Editing a nanobody against the sulfur reduction protein DsrE

The target is DsrE from Lactiplantibacillus, possibly one domain of it: MTNLVVHVDEPAKVAMAISNVQNFVAVRPTSTVVVVVNGPAITTLTTSAWDALRQALPQVEIDACHNAMASHQISKAQLPSTVTIVPAGVVRIADLQAEGYAYLRP

The starting design is this nanobody: QVQLQESGGGLVQPGGSLRLSCIASGRLSSILQIGWFRQVPGKERTFVSGILPGGGATYYVNSVKGRFTISRDRAKNTVYLQMNSLKPEDTAVYYCAAYDIEELVLYWGQGTQVTVSS

Folding the sequences together gives this model.
Amino acid sequence: MTNLVVHVDEPAKVAMAISNVQNFVAVRPTSTVVVVVNGPAITTLTTSAWDALRQALPQVEIDACHNAMASHQISKAQLPSTVTIVPAGVVRIADLQAEGYAYLRP
Amino acid sequence: QVQLQESGGGLVQPGGSLRLSCIASGRLSSILQIGWFRQVPGKERTFVSGILPGGGATYYVNSVKGRFTISRDRAKNTVYLQMNSLKPEDTAVYYCAAYDIEELVLYWGQGTQVTVSS
């Protein structure tokens, strides 16, 4: 069983990231998928770009990097309640890889 | 288009059971997951349970695990939610939703009211 962490740090990559997640879930439905959003892509979490995925596949965890939120003046209140805030996206990714997650950057 | 029709809601006493049905029709080839959501007045819709068509993998929000069971009948294009050990906190409008991975949208049914009250 392969678990996957998907790293999205560029706004232009969100659509491809969503496609990759959907394909992975379809083939590996019992695996855990975590999406970690940092860098400039953090601003996409205040838009509708993630809404269908977030609502439809809540087994897919979406993590927001707090440091990126602070850099872009995004508060917790601006994010959907289903998004998990982590202190640092890079640390979350490193911890997941230490647990054996495969890493994908679309 | 995808059309979803819910049924099976109603009034039940705490500890009781209900079975919701969702009949799906239309273009289903791009639907990855069908699931149930619920909404309490004044709050957003929240996920309850989902099922993948291929492998039958199921997902539940923690508050319903062990009490609710999602299943499907492929021949009838119908998804069921068996709700056991119902609590007043389960009172909500329950919506069936289908996730279309080609259009990246959710299709919604009309909703069915579930009321758990003594």

All structures and outcomes here are computed, and none has been tested in the laboratory. Residues are numbered sequentially along each chain, without an antibody numbering scheme.

The nanobody sits across helical residues of the target and the adjoining loops. From CDR3, Tyr99 hydrogen-bonds to target Gln22 and lies against Ala52, Leu53, Ala56 and Leu57, while Ile101 meets Gln22 and Leu106 covers Gln55 and Ala56. From CDR1, Leu32 touches target Gln22, Ala26 and Leu57, and Gln33 hydrogen-bonds to Gln59 and the Ala56 backbone. CDR2 gathers Leu52, Ala57 and Tyr59 around target Pro29. In the framework, Phe37, Glu44 and Phe47 reach target Gln55, Ser81 and Pro58, respectively.

Each round edits the parent, the best design so far, and is compared with it.

Round 1. The edit p.Tyr59Gly scores below the parent. In CDR2, Tyr59 hydrogen-bonds to the backbone of target Pro29 and rests against Gln59, linking two target loops. Glycine has no side chain to do either job, and the model cannot place the variant reliably.

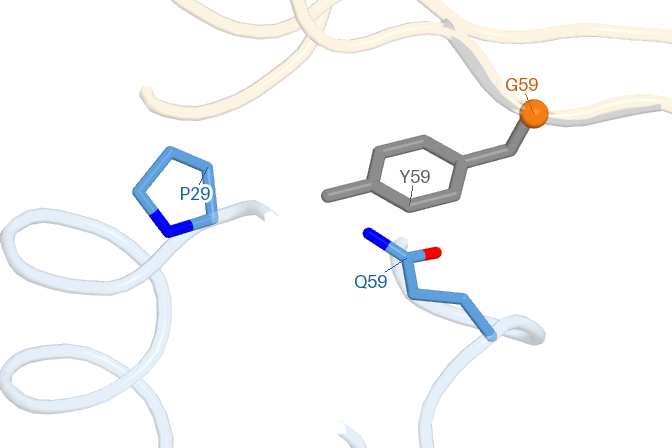
The edit p.Tyr59Gly is laid onto the parent's pose near Pro29 and Gln59, with the old side chain gray, the new one orange and target residues blue. Each close-up shows one of several predicted models, with close polar atoms joined by dashes; a bond that most other predictions lack is treated as absent in the text.

Round 2. With p.Tyr59Met, the nanobody is less likely to bind, by the model, and its position is uncertain. Methionine offers a long, greasy side chain but neither a flat ring nor a hydroxyl for the target's Pro29 backbone. Hydrophobic bulk alone seems insufficient here.

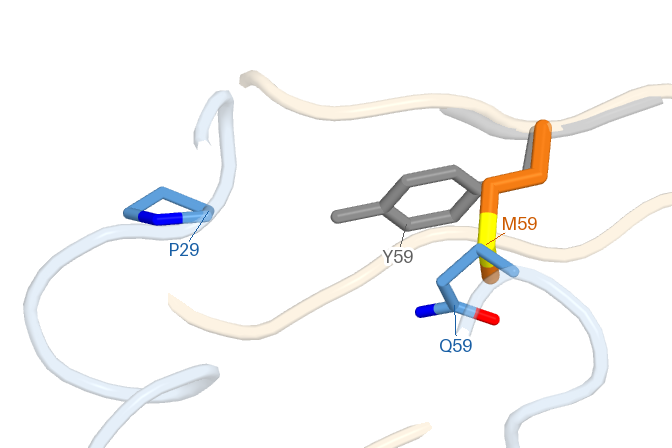
The edit p.Tyr59Met is laid onto the parent's pose beside target Pro29 and Gln59.

Round 3. The pair p.Tyr59Leu/p.Leu104Ser is a predicted loss, with no dependable binding mode. Leucine cannot supply the tyrosine's hydrogen bond. In CDR3, serine replaces a leucine that only grazes target Ile18, Gln22 and Ala52. The earlier rounds make position 59 a suspect, but either edit could contribute.

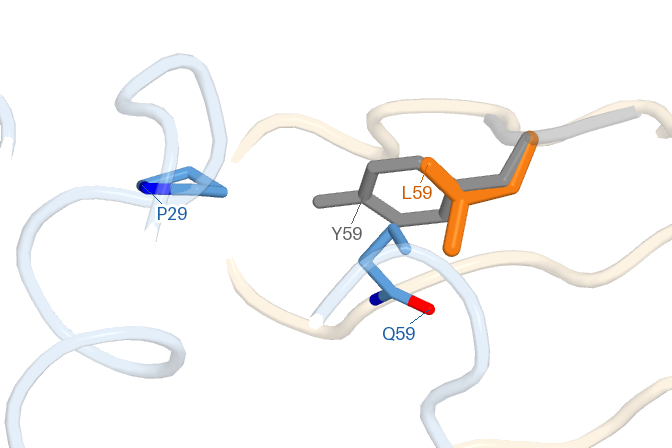
The edit p.Tyr59Leu is laid onto the parent's pose, with target Pro29 and Gln59 drawn.

Round 4. The edit p.Pro53Ala scores far above the parent and is carried forward. Neither proline nor alanine at this CDR2 position keeps a lasting contact with the target, so contacts do not explain the gain. Proline restricts the backbone, and removing it may let the loop present its neighbors more comfortably.

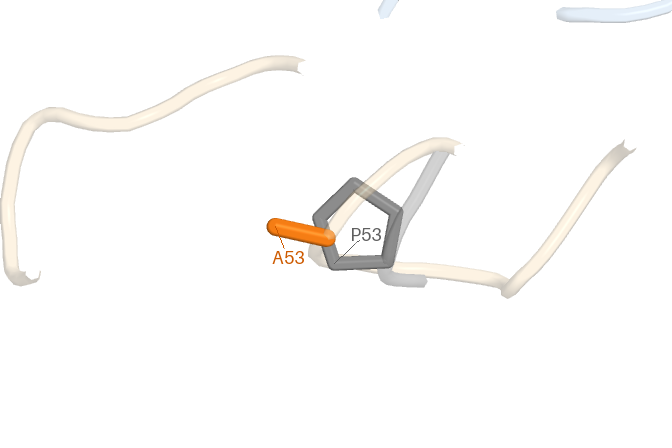
The edit p.Pro53Ala is shown with no target residue close enough to draw.

Round 5. Combining p.Tyr59Arg/p.Tyr99Gly gives a large predicted loss, and the model finds no settled arrangement. Arginine puts a flexible, charged chain where a ring met the target's Pro29 and Gln59. Glycine removes Tyr99's hydrogen bond to target Gln22 and its cover over Ala52, Ala56 and Leu57. The two effects cannot be separated.

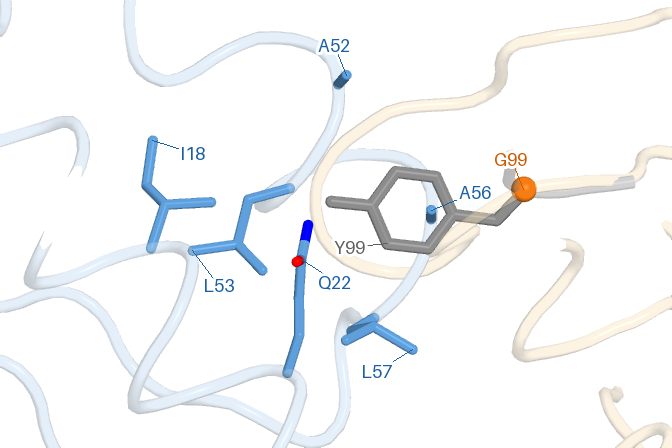
The edit p.Tyr99Gly is laid onto the parent's pose among target Ile18, Gln22, Ala52, Leu53, Ala56 and Leu57.

Round 6. The pair p.Tyr99Met/p.Leu104Trp is predicted to be very damaging and leaves the docking uncertain. Methionine could suit the nonpolar patch around target Ala56 and Leu57, but cannot reproduce the hydroxyl's bond to Gln22. Tryptophan may also crowd the edge near target Ile18, which Leu104 only brushes.

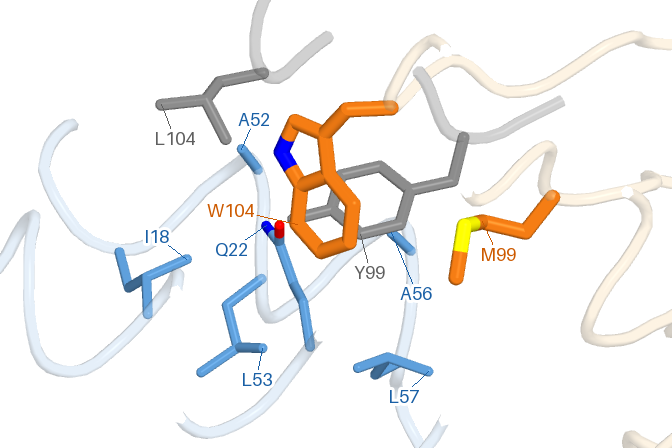
The edits p.Tyr99Met/p.Leu104Trp are shown with target Ile18, Gln22, Ala52, Leu53, Ala56 and Leu57.

Round 7. The variant p.Ile31Thr/p.Leu104Val scores far below the parent and cannot be positioned with confidence. Ile31 in CDR1 has no consistent target contact and Leu104 has only faint ones, so the interface offers little explanation. Possibly the more polar threonine unsettles the loop that holds Leu32.

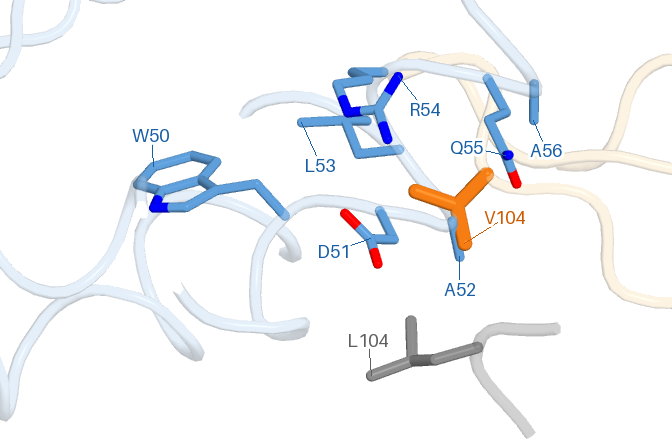
The edit p.Leu104Val is laid onto the parent's pose near target residues Trp50 through Ala56.

Round 8. On its own, p.Leu106Gln makes binding much less likely, by the model. Leu106 in CDR3 lies against Gln55 and Ala56 of a target helix, and the variant has no reliable placement. An amide is probably a poor cover for the alanine's methyl group, since burying it means giving up water.

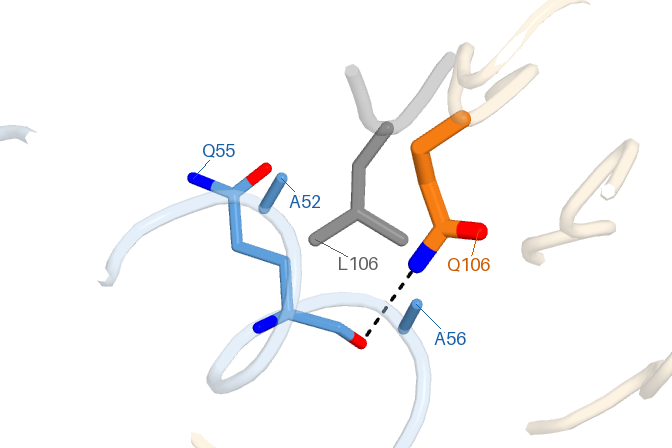
The edit p.Leu106Gln is shown beside target Ala52, Gln55 and Ala56.

Round 9. The edit p.Leu106Asn brings a large predicted loss, also without a settled complex. Asparagine is branched like leucine and similar in size, but polar. With two amides of different length scoring so poorly, the patch at target Gln55 and Ala56 appears to need a nonpolar partner.

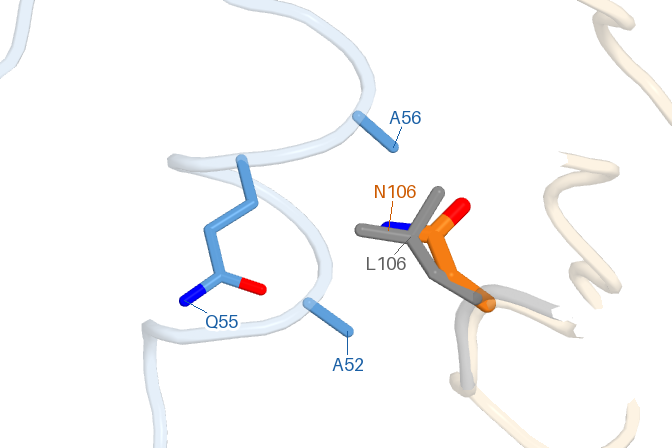
The edit p.Leu106Asn is shown with target Ala52, Gln55 and Ala56.

Round 10. Together, p.Leu52Phe/p.Tyr59Phe score far below the parent, and the binding mode becomes unclear. Phe59 keeps the ring but lacks the hydroxyl that can bond to the target's Pro29 backbone. Phe52 adds bulk where leucine fits against target Val25 and Pro29. A missing bond, crowding or both could be responsible.

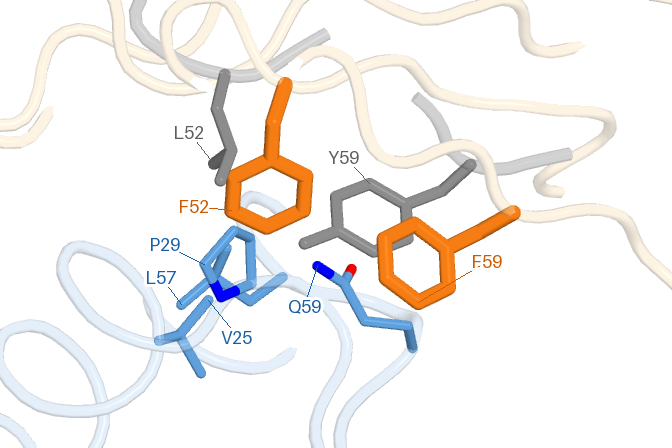
The edits p.Leu52Phe/p.Tyr59Phe are shown near target Val25, Pro29, Leu57 and Gln59.

Round 11. The pair p.Ala57Pro/p.Leu104Lys is predicted to be damaging. Position 57 in CDR2 trades its contact with target Pro29 for one with Thr30, and Lys104 lies against Gln22, which leucine only skimmed. Meanwhile, the binder's Leu32 loses target Gln22, Ala26 and Leu57. The new contacts at the rim apparently do not make up for these.

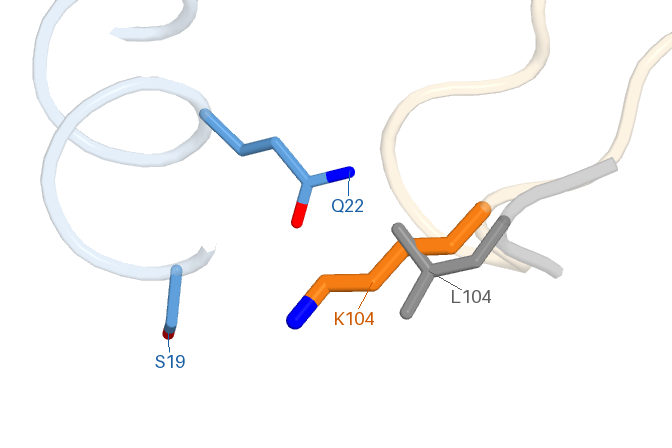
The edit p.Leu104Lys is shown near target Ser19 and Gln22, with the parent laid onto the new pose.

Round 12. With p.Tyr59Arg/p.Leu104Phe comes a large predicted loss and no trustworthy placement. Arginine can donate hydrogen bonds, but may not reproduce the way tyrosine spans target Pro29 and Gln59. Phenylalanine enlarges the marginal contact residue near target Ile18 and Ala52, so neither edit can be blamed alone.

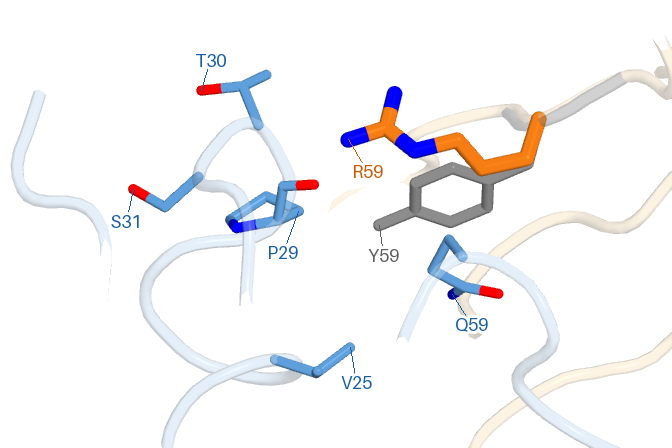
The edit p.Tyr59Arg is laid onto the parent's pose among target Val25, Pro29, Thr30, Ser31 and Gln59.

Round 13. The double edit p.Tyr59Leu/p.Tyr99Leu scores far below the parent, and the model cannot settle on a complex. Both positions stay hydrophobic but lose their rings and the hydroxyls directed at target Pro29 and Gln22. These sites seem to reward shape and hydrogen bonding together.

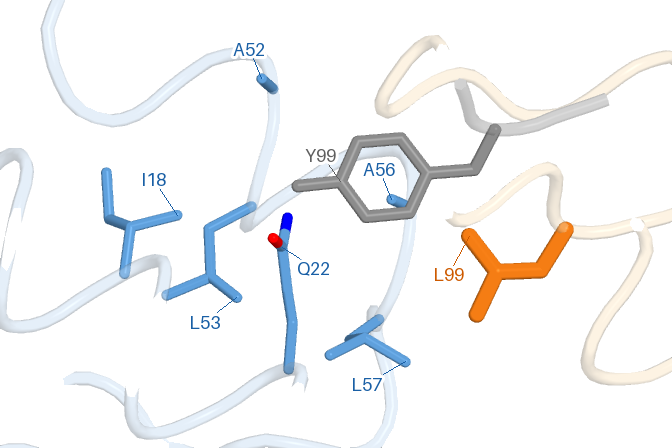
The edit p.Tyr99Leu is shown with target Ile18, Gln22, Ala52, Leu53, Ala56 and Leu57.

Round 14. The edit p.Ile101Phe is predicted to be strongly damaging. Ile101 in CDR3 rests against target Gln22, whereas Phe101 gives up that fit and hydrogen-bonds to Gln22 through its backbone. The ring may be too large for the spot, and a new hydrogen bond does not guarantee a better design.

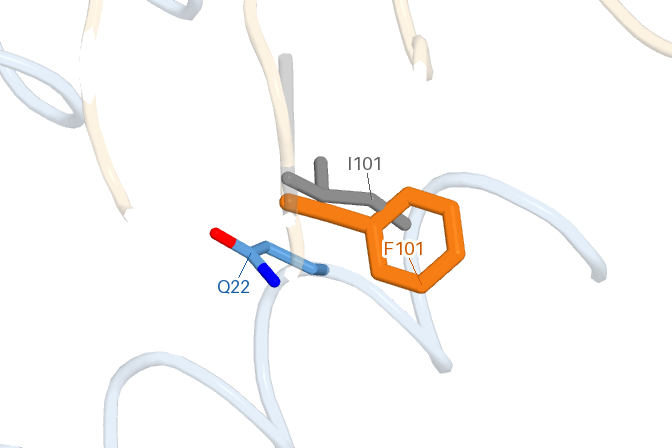
The edit p.Ile101Phe is shown next to target Gln22.

Round 15. The pair p.Gln33Ile/p.Ala57Tyr is a predicted gain and becomes the parent. Ile33 keeps the contact with target Leu57, a good nonpolar match, while giving up the hydrogen bonds to Ala56 and Gln59. Tyr57 extends from target Pro29 to Thr30, and the binder's Tyr59 gains a hydrogen bond to target Gln59. The binder's Glu44 loses its bond to Ser81, and Leu52 loses Val25. Better nonpolar fit may outweigh these losses, though the credit cannot be divided between the edits.

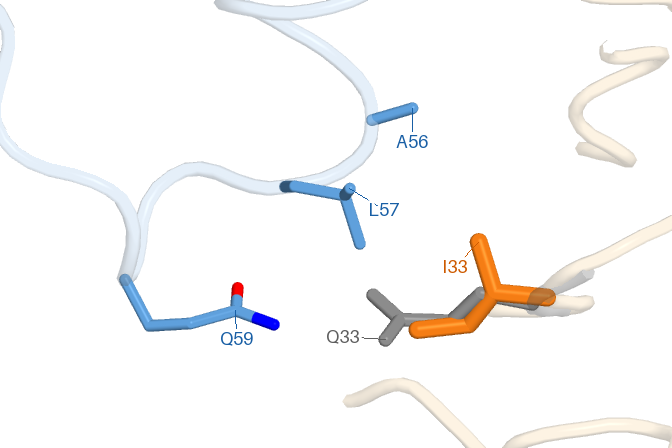
The edit p.Gln33Ile is shown with target Ala56, Leu57 and Gln59.

Round 16. The variant p.Leu32Thr/p.Tyr57His is far less likely to bind, by the model, and its orientation is unresolved. Threonine is shorter and more polar than the leucine bridging target Gln22, Ala26 and Leu57. Histidine offers a smaller, more polar ring to Pro29 and Thr30. Either could thin the nonpolar contact.

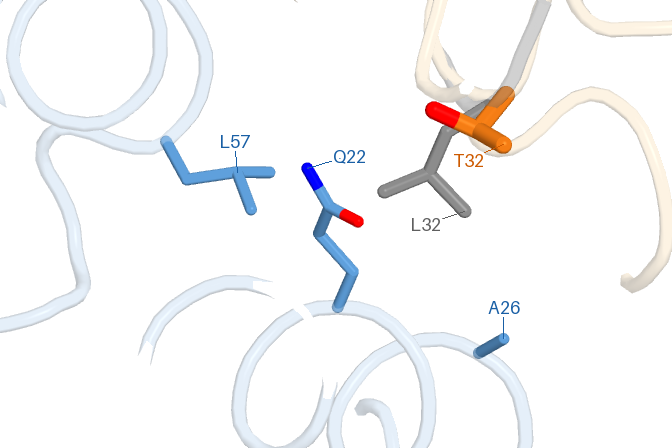
The edit p.Leu32Thr is laid onto the parent's pose near target Gln22, Ala26 and Leu57.

Round 17. The pair p.Gly55Ser/p.Leu104Val is predicted to be advantageous and is kept. Ser55 in CDR2 just reaches target Pro29, where glycine had no steady partner. Val104 skims Ile18, Gln22 and Ala52 as leucine did, and the binder's Tyr99 regains a contact with target Leu53. These small shifts only partly explain the gain. Valine's presence here casts suspicion on p.Ile31Thr in round 7, although the parents differ.

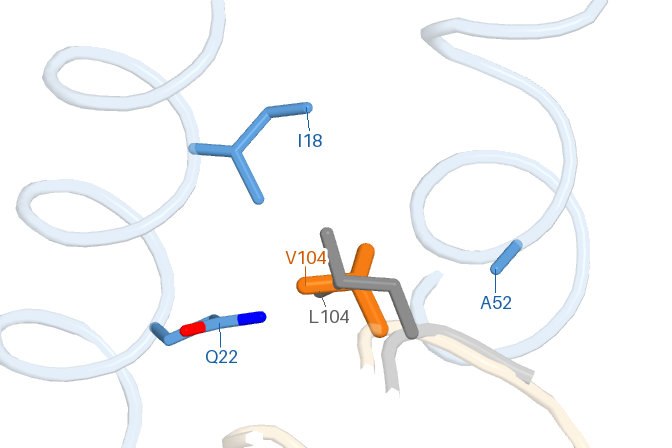
The edit p.Leu104Val is shown with target Ile18, Gln22 and Ala52.

The best design overall carries p.Gln33Ile/p.Pro53Ala/p.Gly55Ser/p.Ala57Tyr/p.Leu104Val. It scores far above the starting design, and its interface is predicted with confidence.

Its sequence is: QVQLQESGGGLVQPGGSLRLSCIASGRLSSILIIGWFRQVPGKERTFVSGILAGSGYTYYVNSVKGRFTISRDRAKNTVYLQMNSLKPEDTAVYYCAAYDIEEVVLYWGQGTQVTVSS

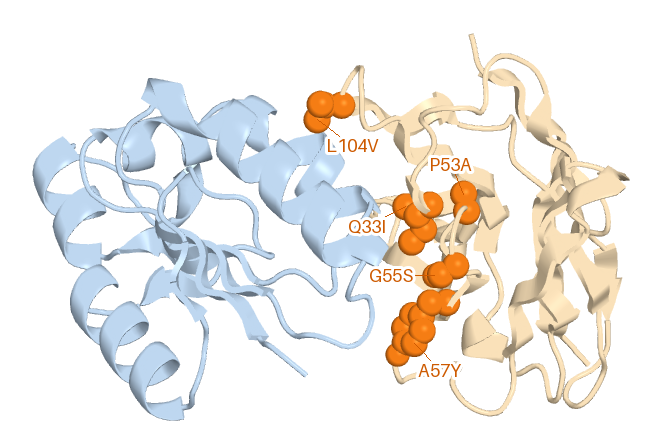
The final complex is shown with the target pale blue, the binder pale orange and side chains that differ from the start as orange spheres.

Against this target, the predictions favor two tyrosines surrounded by well-fitted nonpolar side chains. The binder's Tyr59 bonds to the target's Pro29 backbone and Gln59, while Tyr99 bonds to Gln22 and covers Ala52, Leu53 and Ala56. Every variant replacing either scores lower, although Tyr99 is never edited alone.

Around them, the model prefers aliphatic residues: Leu106 over target Gln55 and Ala56, Ile101 against Gln22, and, on evidence from paired edits, Leu32 and Ile33 by Leu57. Target Pro29 is met by Leu52 and Tyr57, with alanine favored over proline at nearby binder position 53. Framework Phe37 and Phe47 keep their contacts with target Gln55 and Pro58 but are untested.

The predictions argue against amides at binder position 106, phenylalanine at 101, removing either tyrosine's ring or hydroxyl, and gaining contacts at the rim at the expense of Leu32.